Engineer: The target is a HicB family antitoxin from a toxin-antitoxin system in Bacillota. The site spans one face of a helix and the neighbouring strands and loops, and the binder is a 94-residue minibinder.

Target sequence: MKTLDYYMGLNYKIEIVKDQTEGGYVLSVPELKGCLTCADNLEKGMELIKDAKKQWLMAALESKYQIMEPNALEDYSGQFKLRLPKSLHKDLAEKSKQEGISMNQYCLYLLSKNSSLPAENR

Starting binder: SKTELEKRVEAKARGLSAEELLELIKSSSDREGELVLQYVGSLSGDPLVARAGLRVYRMYKRGELSDEEMLFEVRFVQRRAKRQKEYAEAARRQ

How do they meet?

Analyst: Every structure and binding effect here is computed, and none is measured. The binder's fourth helix lies against the target's strands, with Arg51 and Arg55 forming salt bridges to target Asp19. Its fifth helix sets Phe72 and Phe76 against the target helix around Trp56, and adds polar contacts through Arg79, Arg80 and Arg83.

Engineer: Where does the binder mutant F72N land relative to the starting design?

Analyst: Below it, in the predictions. Binder Phe72 rests against target Trp56, Ala59, Ala60 and Tyr65, while asparagine keeps only Tyr65. A few contacts appear elsewhere, but binder Arg51 loses its salt bridge to target Asp19. A polar amide probably suits this hydrophobic patch poorly.

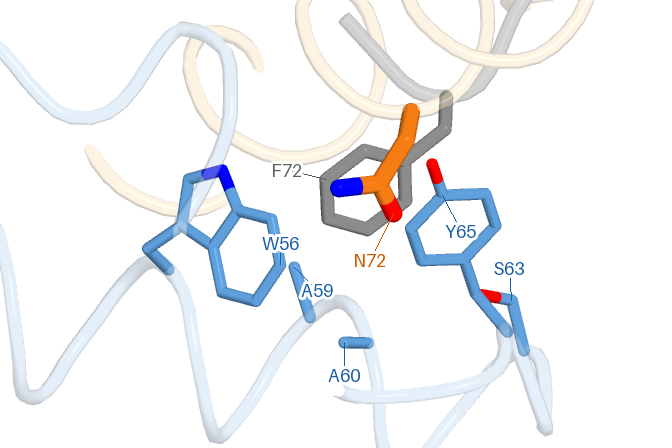
F72N is shown with the old side chain in gray, the new one in orange, and target Trp56, Ala59, Ala60, Ser63 and Tyr65 in blue. Each close-up shows one of several predicted models, with close polar atoms joined by dashes; a bond that most other predictions lack is treated as absent in the text.

Engineer: What's the verdict on F72Y?

Analyst: Unfavourable, with far weaker predicted binding. The mutant can't be placed reliably on the target, so its contacts are unknown. Tyrosine adds only a hydroxyl, which suggests that the patch around the phenylalanine has little tolerance for extra length or polarity.

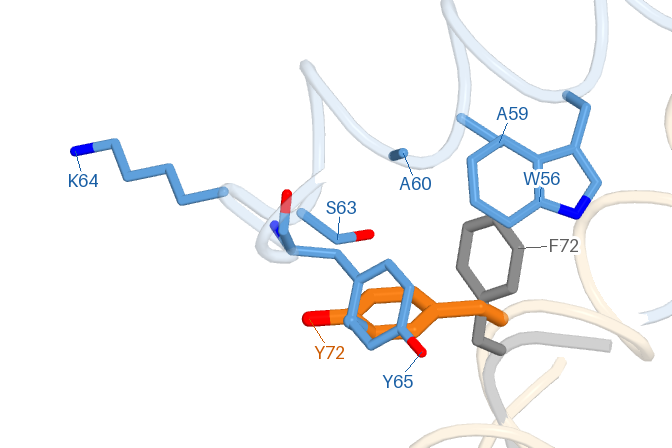
F72Y is shown with target Trp56, Ala59, Ala60 and Tyr65.

Engineer: Tighter or looser binding after F76Y?

Analyst: Neither, really, as modelled. One helical turn along from position 72, either ring lies against target Gln55 and Trp56. Tyrosine trades packing against target Ala52 for a hydrogen bond to its backbone, with no evident net benefit, so Phe76 stays.

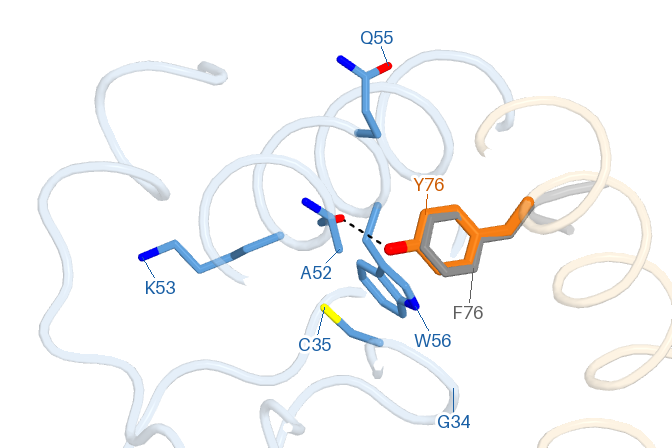
F76Y is shown with target Ala52, Gln55 and Trp56.

Engineer: Tell me whether R79H affects how the binder binds the target.

Analyst: It doesn't appear to in the predictions. Binder Arg79 hydrogen-bonds to target Gln55 and pairs with target Glu62. Histidine loses that salt bridge, but keeps the hydrogen bond and leans on target Gln55 and Met58, which may compensate. The change isn't kept.

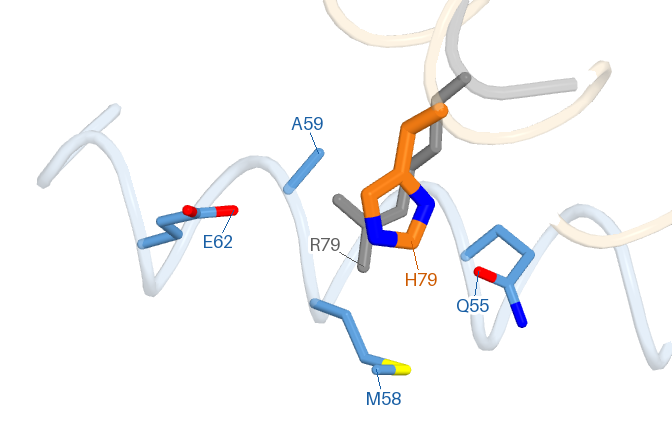
R79H is shown with target Gln55, Met58, Ala59 and Glu62.

Engineer: Does F76L improve complementarity at the interface?

Analyst: No, predicted binding is unchanged. Leucine gives up the contact with target Ala52 but still covers Gln55 and Trp56. An aromatic ring therefore seems optional here.

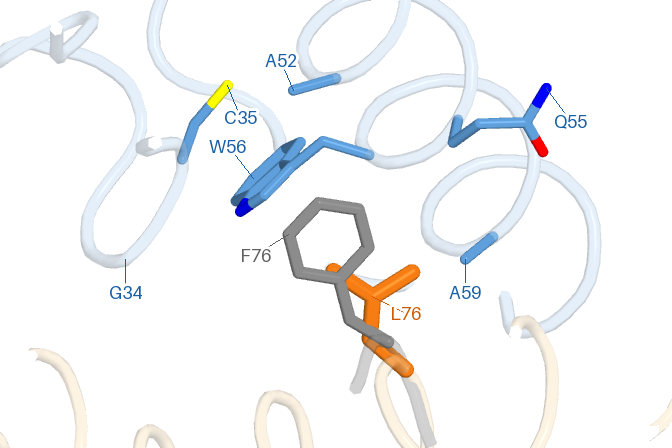
F76L is shown with target Ala52, Gln55 and Trp56.

Engineer: Where does R80N land relative to the best design so far?

Analyst: It's predicted to fall below that design, which is still the starting one. Binder Arg80 reaches across to hydrogen-bond with target Thr37 and the backbone of Leu36. Asparagine makes neither bond and only grazes target Ala52, so it is probably too short.

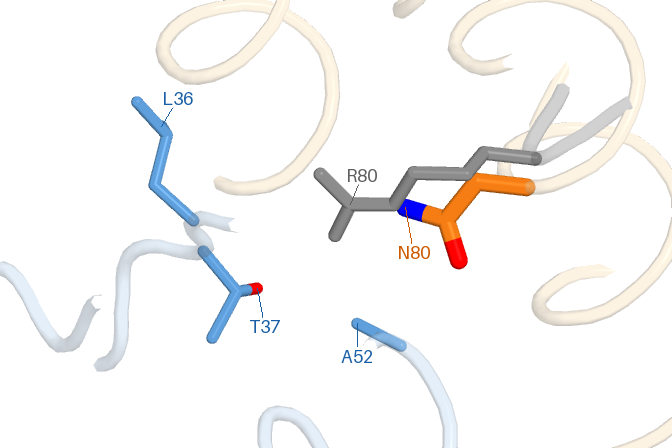
R80N is shown with target Leu36, Thr37 and Ala52.

Engineer: What's the verdict on Q94R?

Analyst: Neutral, with computed binding unchanged. This is the binder's C-terminal residue, and neither side chain holds a lasting contact with the target. A few contacts shift elsewhere, including a new salt bridge from binder Arg51 to target Asp40, without moving the result.

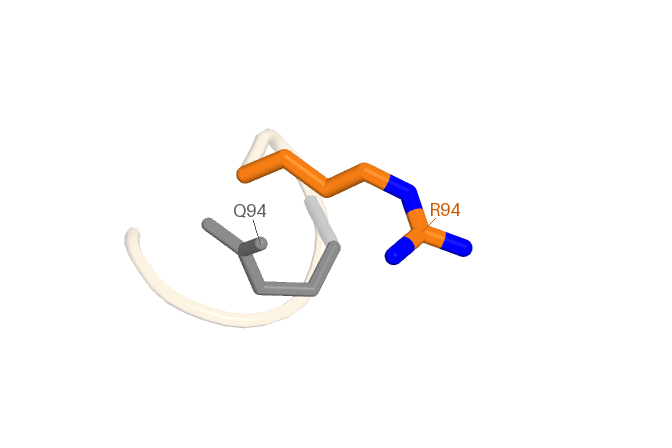
Q94R is shown with the old binder laid onto the new pose and no target residue close enough to draw.

Engineer: Tighter or looser after M59S?

Analyst: Looser, by prediction. Met59, on the binder's fourth helix, brushes target Lys33 and Gly34, and serine loses even that. So light a contact doesn't fully explain the drop, though methionine may help shield this loop from water or support the binder's own packing.

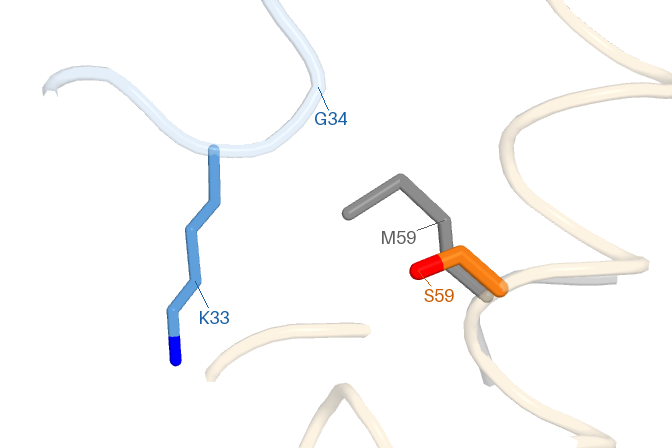
M59S is shown with target Lys33 and Gly34.

Engineer: Tell me whether R80T affects binding.

Analyst: It seems to: predicted binding weakens sharply. Arginine's hydrogen bonds to target Leu36 and Thr37 disappear, and threonine finds no stable partner. Short reach is again a likely cause, and threonine's branching near the backbone may also strain the helix.

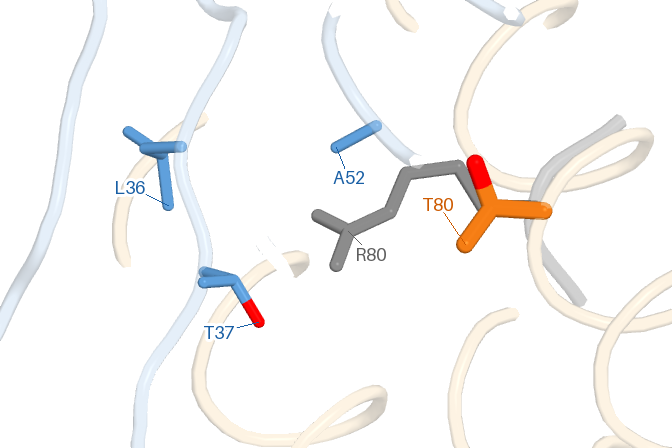
R80T is shown with target Leu36, Thr37 and Ala52.

Engineer: Does L65E improve the fit with the target?

Analyst: No, modelled binding is far worse. Leu65, in the loop between the binder's fourth and fifth helices, nestles against target Lys33. Glutamate could in principle pair with that lysine, but no dependable bound arrangement emerges. Leucine's nonpolar packing may be what seats this loop.

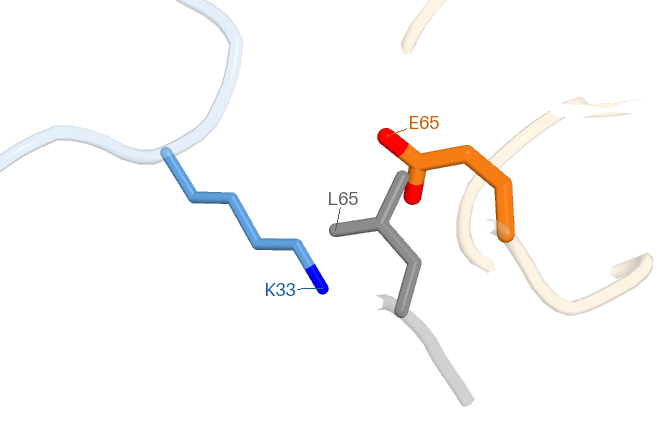
L65E is shown with target Lys33.

Engineer: Where does E73R land against the best design so far?

Analyst: Below it, as computed. Glu73, on the binder's fifth helix, only skims target Lys33, Gly34 and Trp56. Arginine lies against Gly34 and hydrogen-bonds to its backbone. Despite other gains, two salt bridges vanish: binder Glu69 to target Lys33, and binder Arg83 to target Asp51. A long, positive side chain near that lysine may disturb more than it adds.

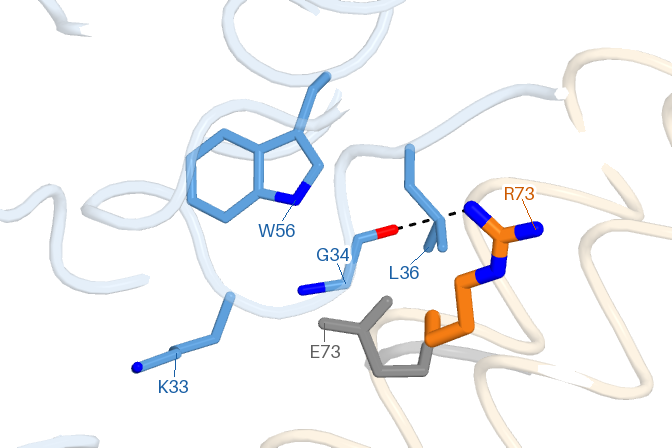
E73R is shown with target Lys33, Gly34, Leu36 and Trp56.

Engineer: What's the verdict on F76W?

Analyst: Unfavourable, with weaker binding expected. Tryptophan keeps target Ala52 and Trp56 and reaches Cys35, but leaves Gln55. Binder Arg51 and Arg55 also lose their packing against target Glu22 and Val26, respectively. Since leucine and tyrosine are tolerated, the double ring is probably too bulky.

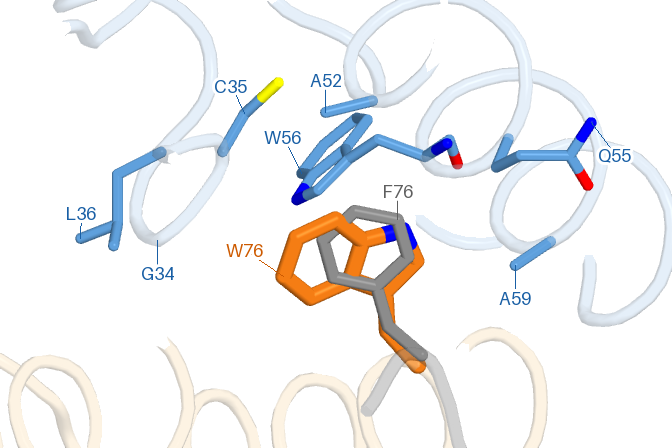
F76W is shown with target Cys35, Ala52, Gln55 and Trp56.

Engineer: Tighter or looser binding after R83D?

Analyst: Neither, according to the predictions. Binder Arg83 forms a salt bridge with target Asp51 and touches target Gln55. Aspartate loses the bridge, but stays against Gln55 and adds a hydrogen bond to it. Tolerating a charge reversal suggests that this bridge is dispensable.

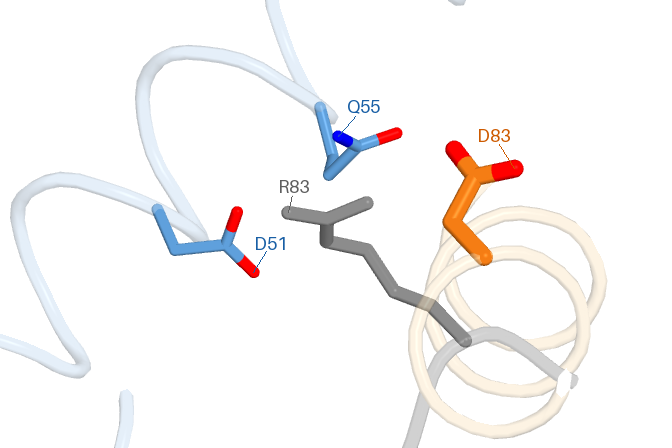
R83D is shown with target Asp51 and Gln55.

Engineer: Tell me whether F72S affects how the binder holds the target.

Analyst: It seems to: computed binding is much weaker. No trustworthy pose is available for reading contacts. Serine is small and polar, so it presumably can't replace phenylalanine's cover over target Trp56, Ala59, Ala60 and Tyr65.

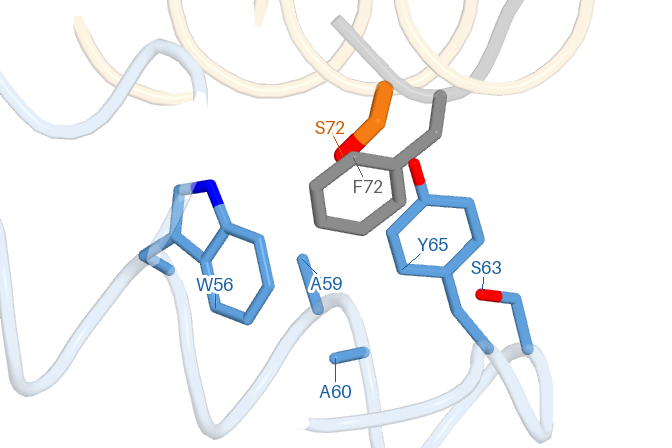
F72S is shown laid onto the earlier design's pose, with target Trp56, Ala59, Ala60 and Tyr65.

Engineer: Does R80Y improve complementarity?

Analyst: No, predicted binding stays about the same. Tyrosine drops arginine's hydrogen bonds to target Leu36 and Thr37 and settles against target Ala52 and Gln55. Unlike asparagine or threonine, it seems large enough to make up the loss through packing. The starting design remains the best so far.

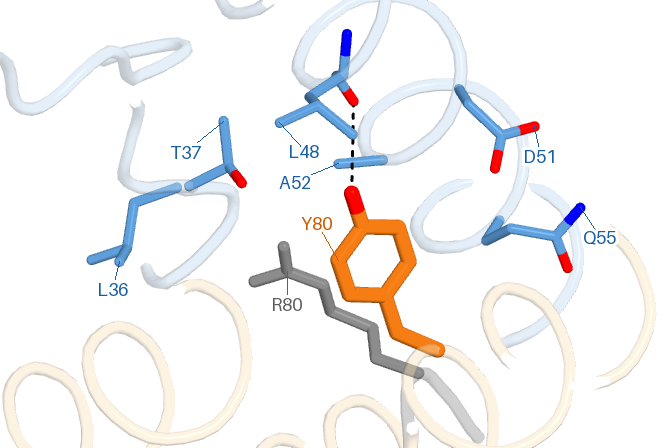
R80Y is shown with target Leu36, Thr37, Ala52 and Gln55.

Engineer: Where does the E68D mutant land?

Analyst: On par with the best design so far, as modelled. Glu68, early in the binder's fifth helix, makes only glancing contact with target Tyr65. The shorter aspartate keeps the charge and loses that touch, apparently at little cost.

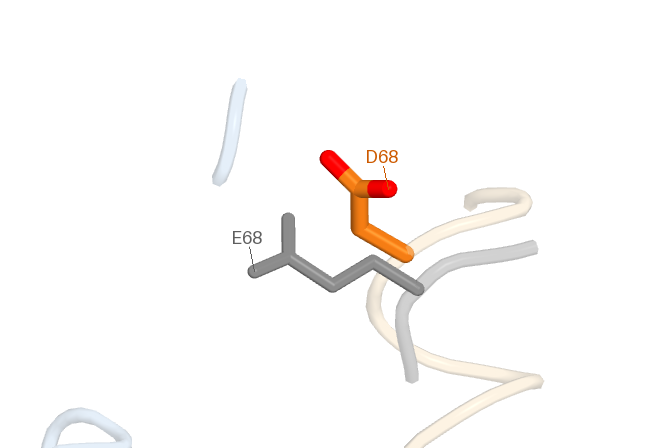
E68D is shown with no target residue close enough to draw.

Engineer: What's the verdict on F72V?

Analyst: Favourable: predicted binding improves, and this becomes the best design so far. Valine keeps phenylalanine's partners, target Trp56, Ala59, Ala60 and Tyr65. Binder Val56, Met59 and Glu68 now press against target Leu36, Gly34 and Tyr65, respectively, although binder Arg51 loses its bridge to target Asp19. A compact side chain may let the surfaces settle together, provided it is nonpolar, which asparagine and serine are not.

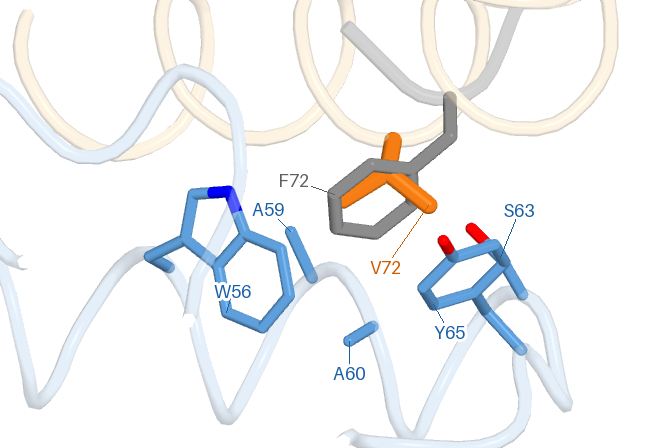
F72V is shown with target Trp56, Ala59, Ala60 and Tyr65.

Engineer: With F72V carried forward, tighter or looser after R80Y?

Analyst: Much tighter, by prediction, making F72V/R80Y the best design so far. In this background, binder Arg80 already lies against target Ala52 and Gln55 and hydrogen-bonds to Thr37. Tyrosine keeps all of that and adds packing against Thr37. Binder Gln84 gains a hydrogen bond to target Asp51, while binder Val56 and Arg75 lose packing contacts. The same change is neutral alongside Phe72, so Val72 probably positions the helix where the ring can span the target's strand and helix.

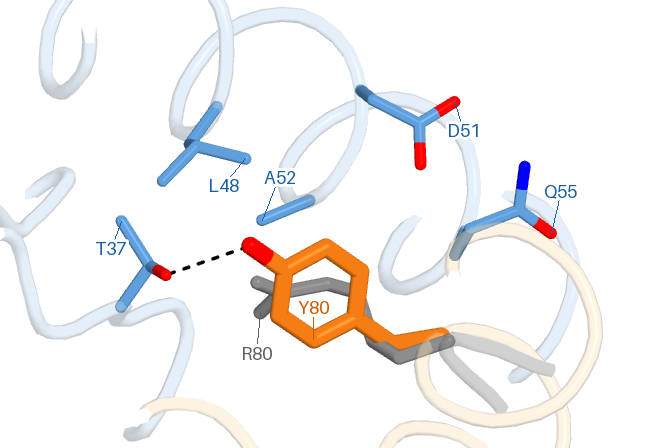
R80Y is shown with the old binder laid onto the new pose, beside target Thr37, Asp51, Ala52 and Gln55.

Engineer: Tell me whether adding E73N to F72V/R80Y affects binding.

Analyst: It seems to: predicted binding improves, and the change is kept. Binder Glu73 by now touches target Gly34 and hydrogen-bonds to target Trp56. Asparagine retains both contacts and adds a hydrogen bond to the backbone of target Lys33. Its amide can donate as well as accept, without arginine's length or charge, which may explain the fit. Binder Val56 regains target Leu36 and binder Phe76 reaches target Cys35, while binder Arg83 loses its bridge to target Asp51.

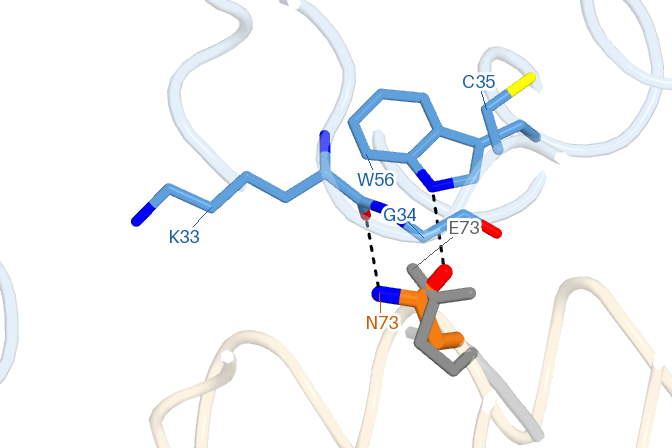
E73N is shown with target Lys33, Gly34, Cys35 and Trp56.

Engineer: Which design is best overall?

Analyst: F72V/R80Y/E73N, which is predicted to bind far better than the start and has a confidently modelled interface.

Its sequence is: SKTELEKRVEAKARGLSAEELLELIKSSSDREGELVLQYVGSLSGDPLVARAGLRVYRMYKRGELSDEEMLVNVRFVQRYAKRQKEYAEAARRQ

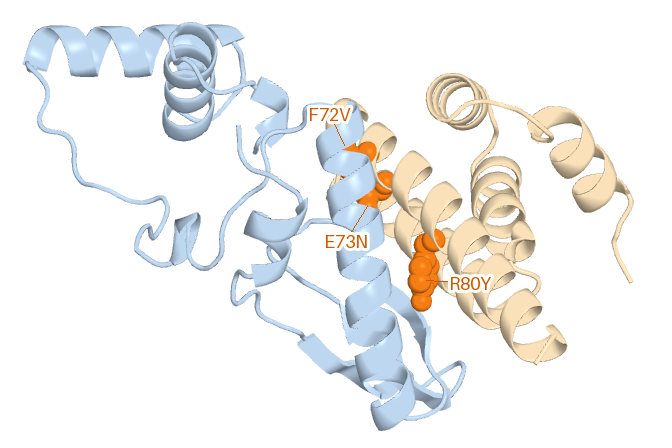
The whole final complex is shown with the target in pale blue, the binder in pale orange, and binder Val72, Asn73 and Tyr80 as orange spheres.

Engineer: So what does this target want from a binder?

Analyst: The predictions favour a hydrophobic centre around target Trp56, supplied by the binder's fifth helix. Binder position 72 does best with compact, nonpolar valine. Position 76 accepts phenylalanine, leucine or tyrosine. Position 80 needs reach, with tyrosine preferred once Val72 is present, and position 73 suits a short, neutral amide that can bond to both the target's loop backbone and Trp56.

Around that centre, they favour keeping binder Leu65 and Met59 against target Lys33 and Gly34. Binder Arg55 and Glu69 provide salt bridges to target Asp19 and Lys33, though no mutant tests them directly. Binder positions 68, 79, 83 and 94 each tolerate the one change tried. The things to avoid are polar groups at 72, tryptophan at 76, short side chains at 80, arginine at 73, serine at 59 and glutamate at 65.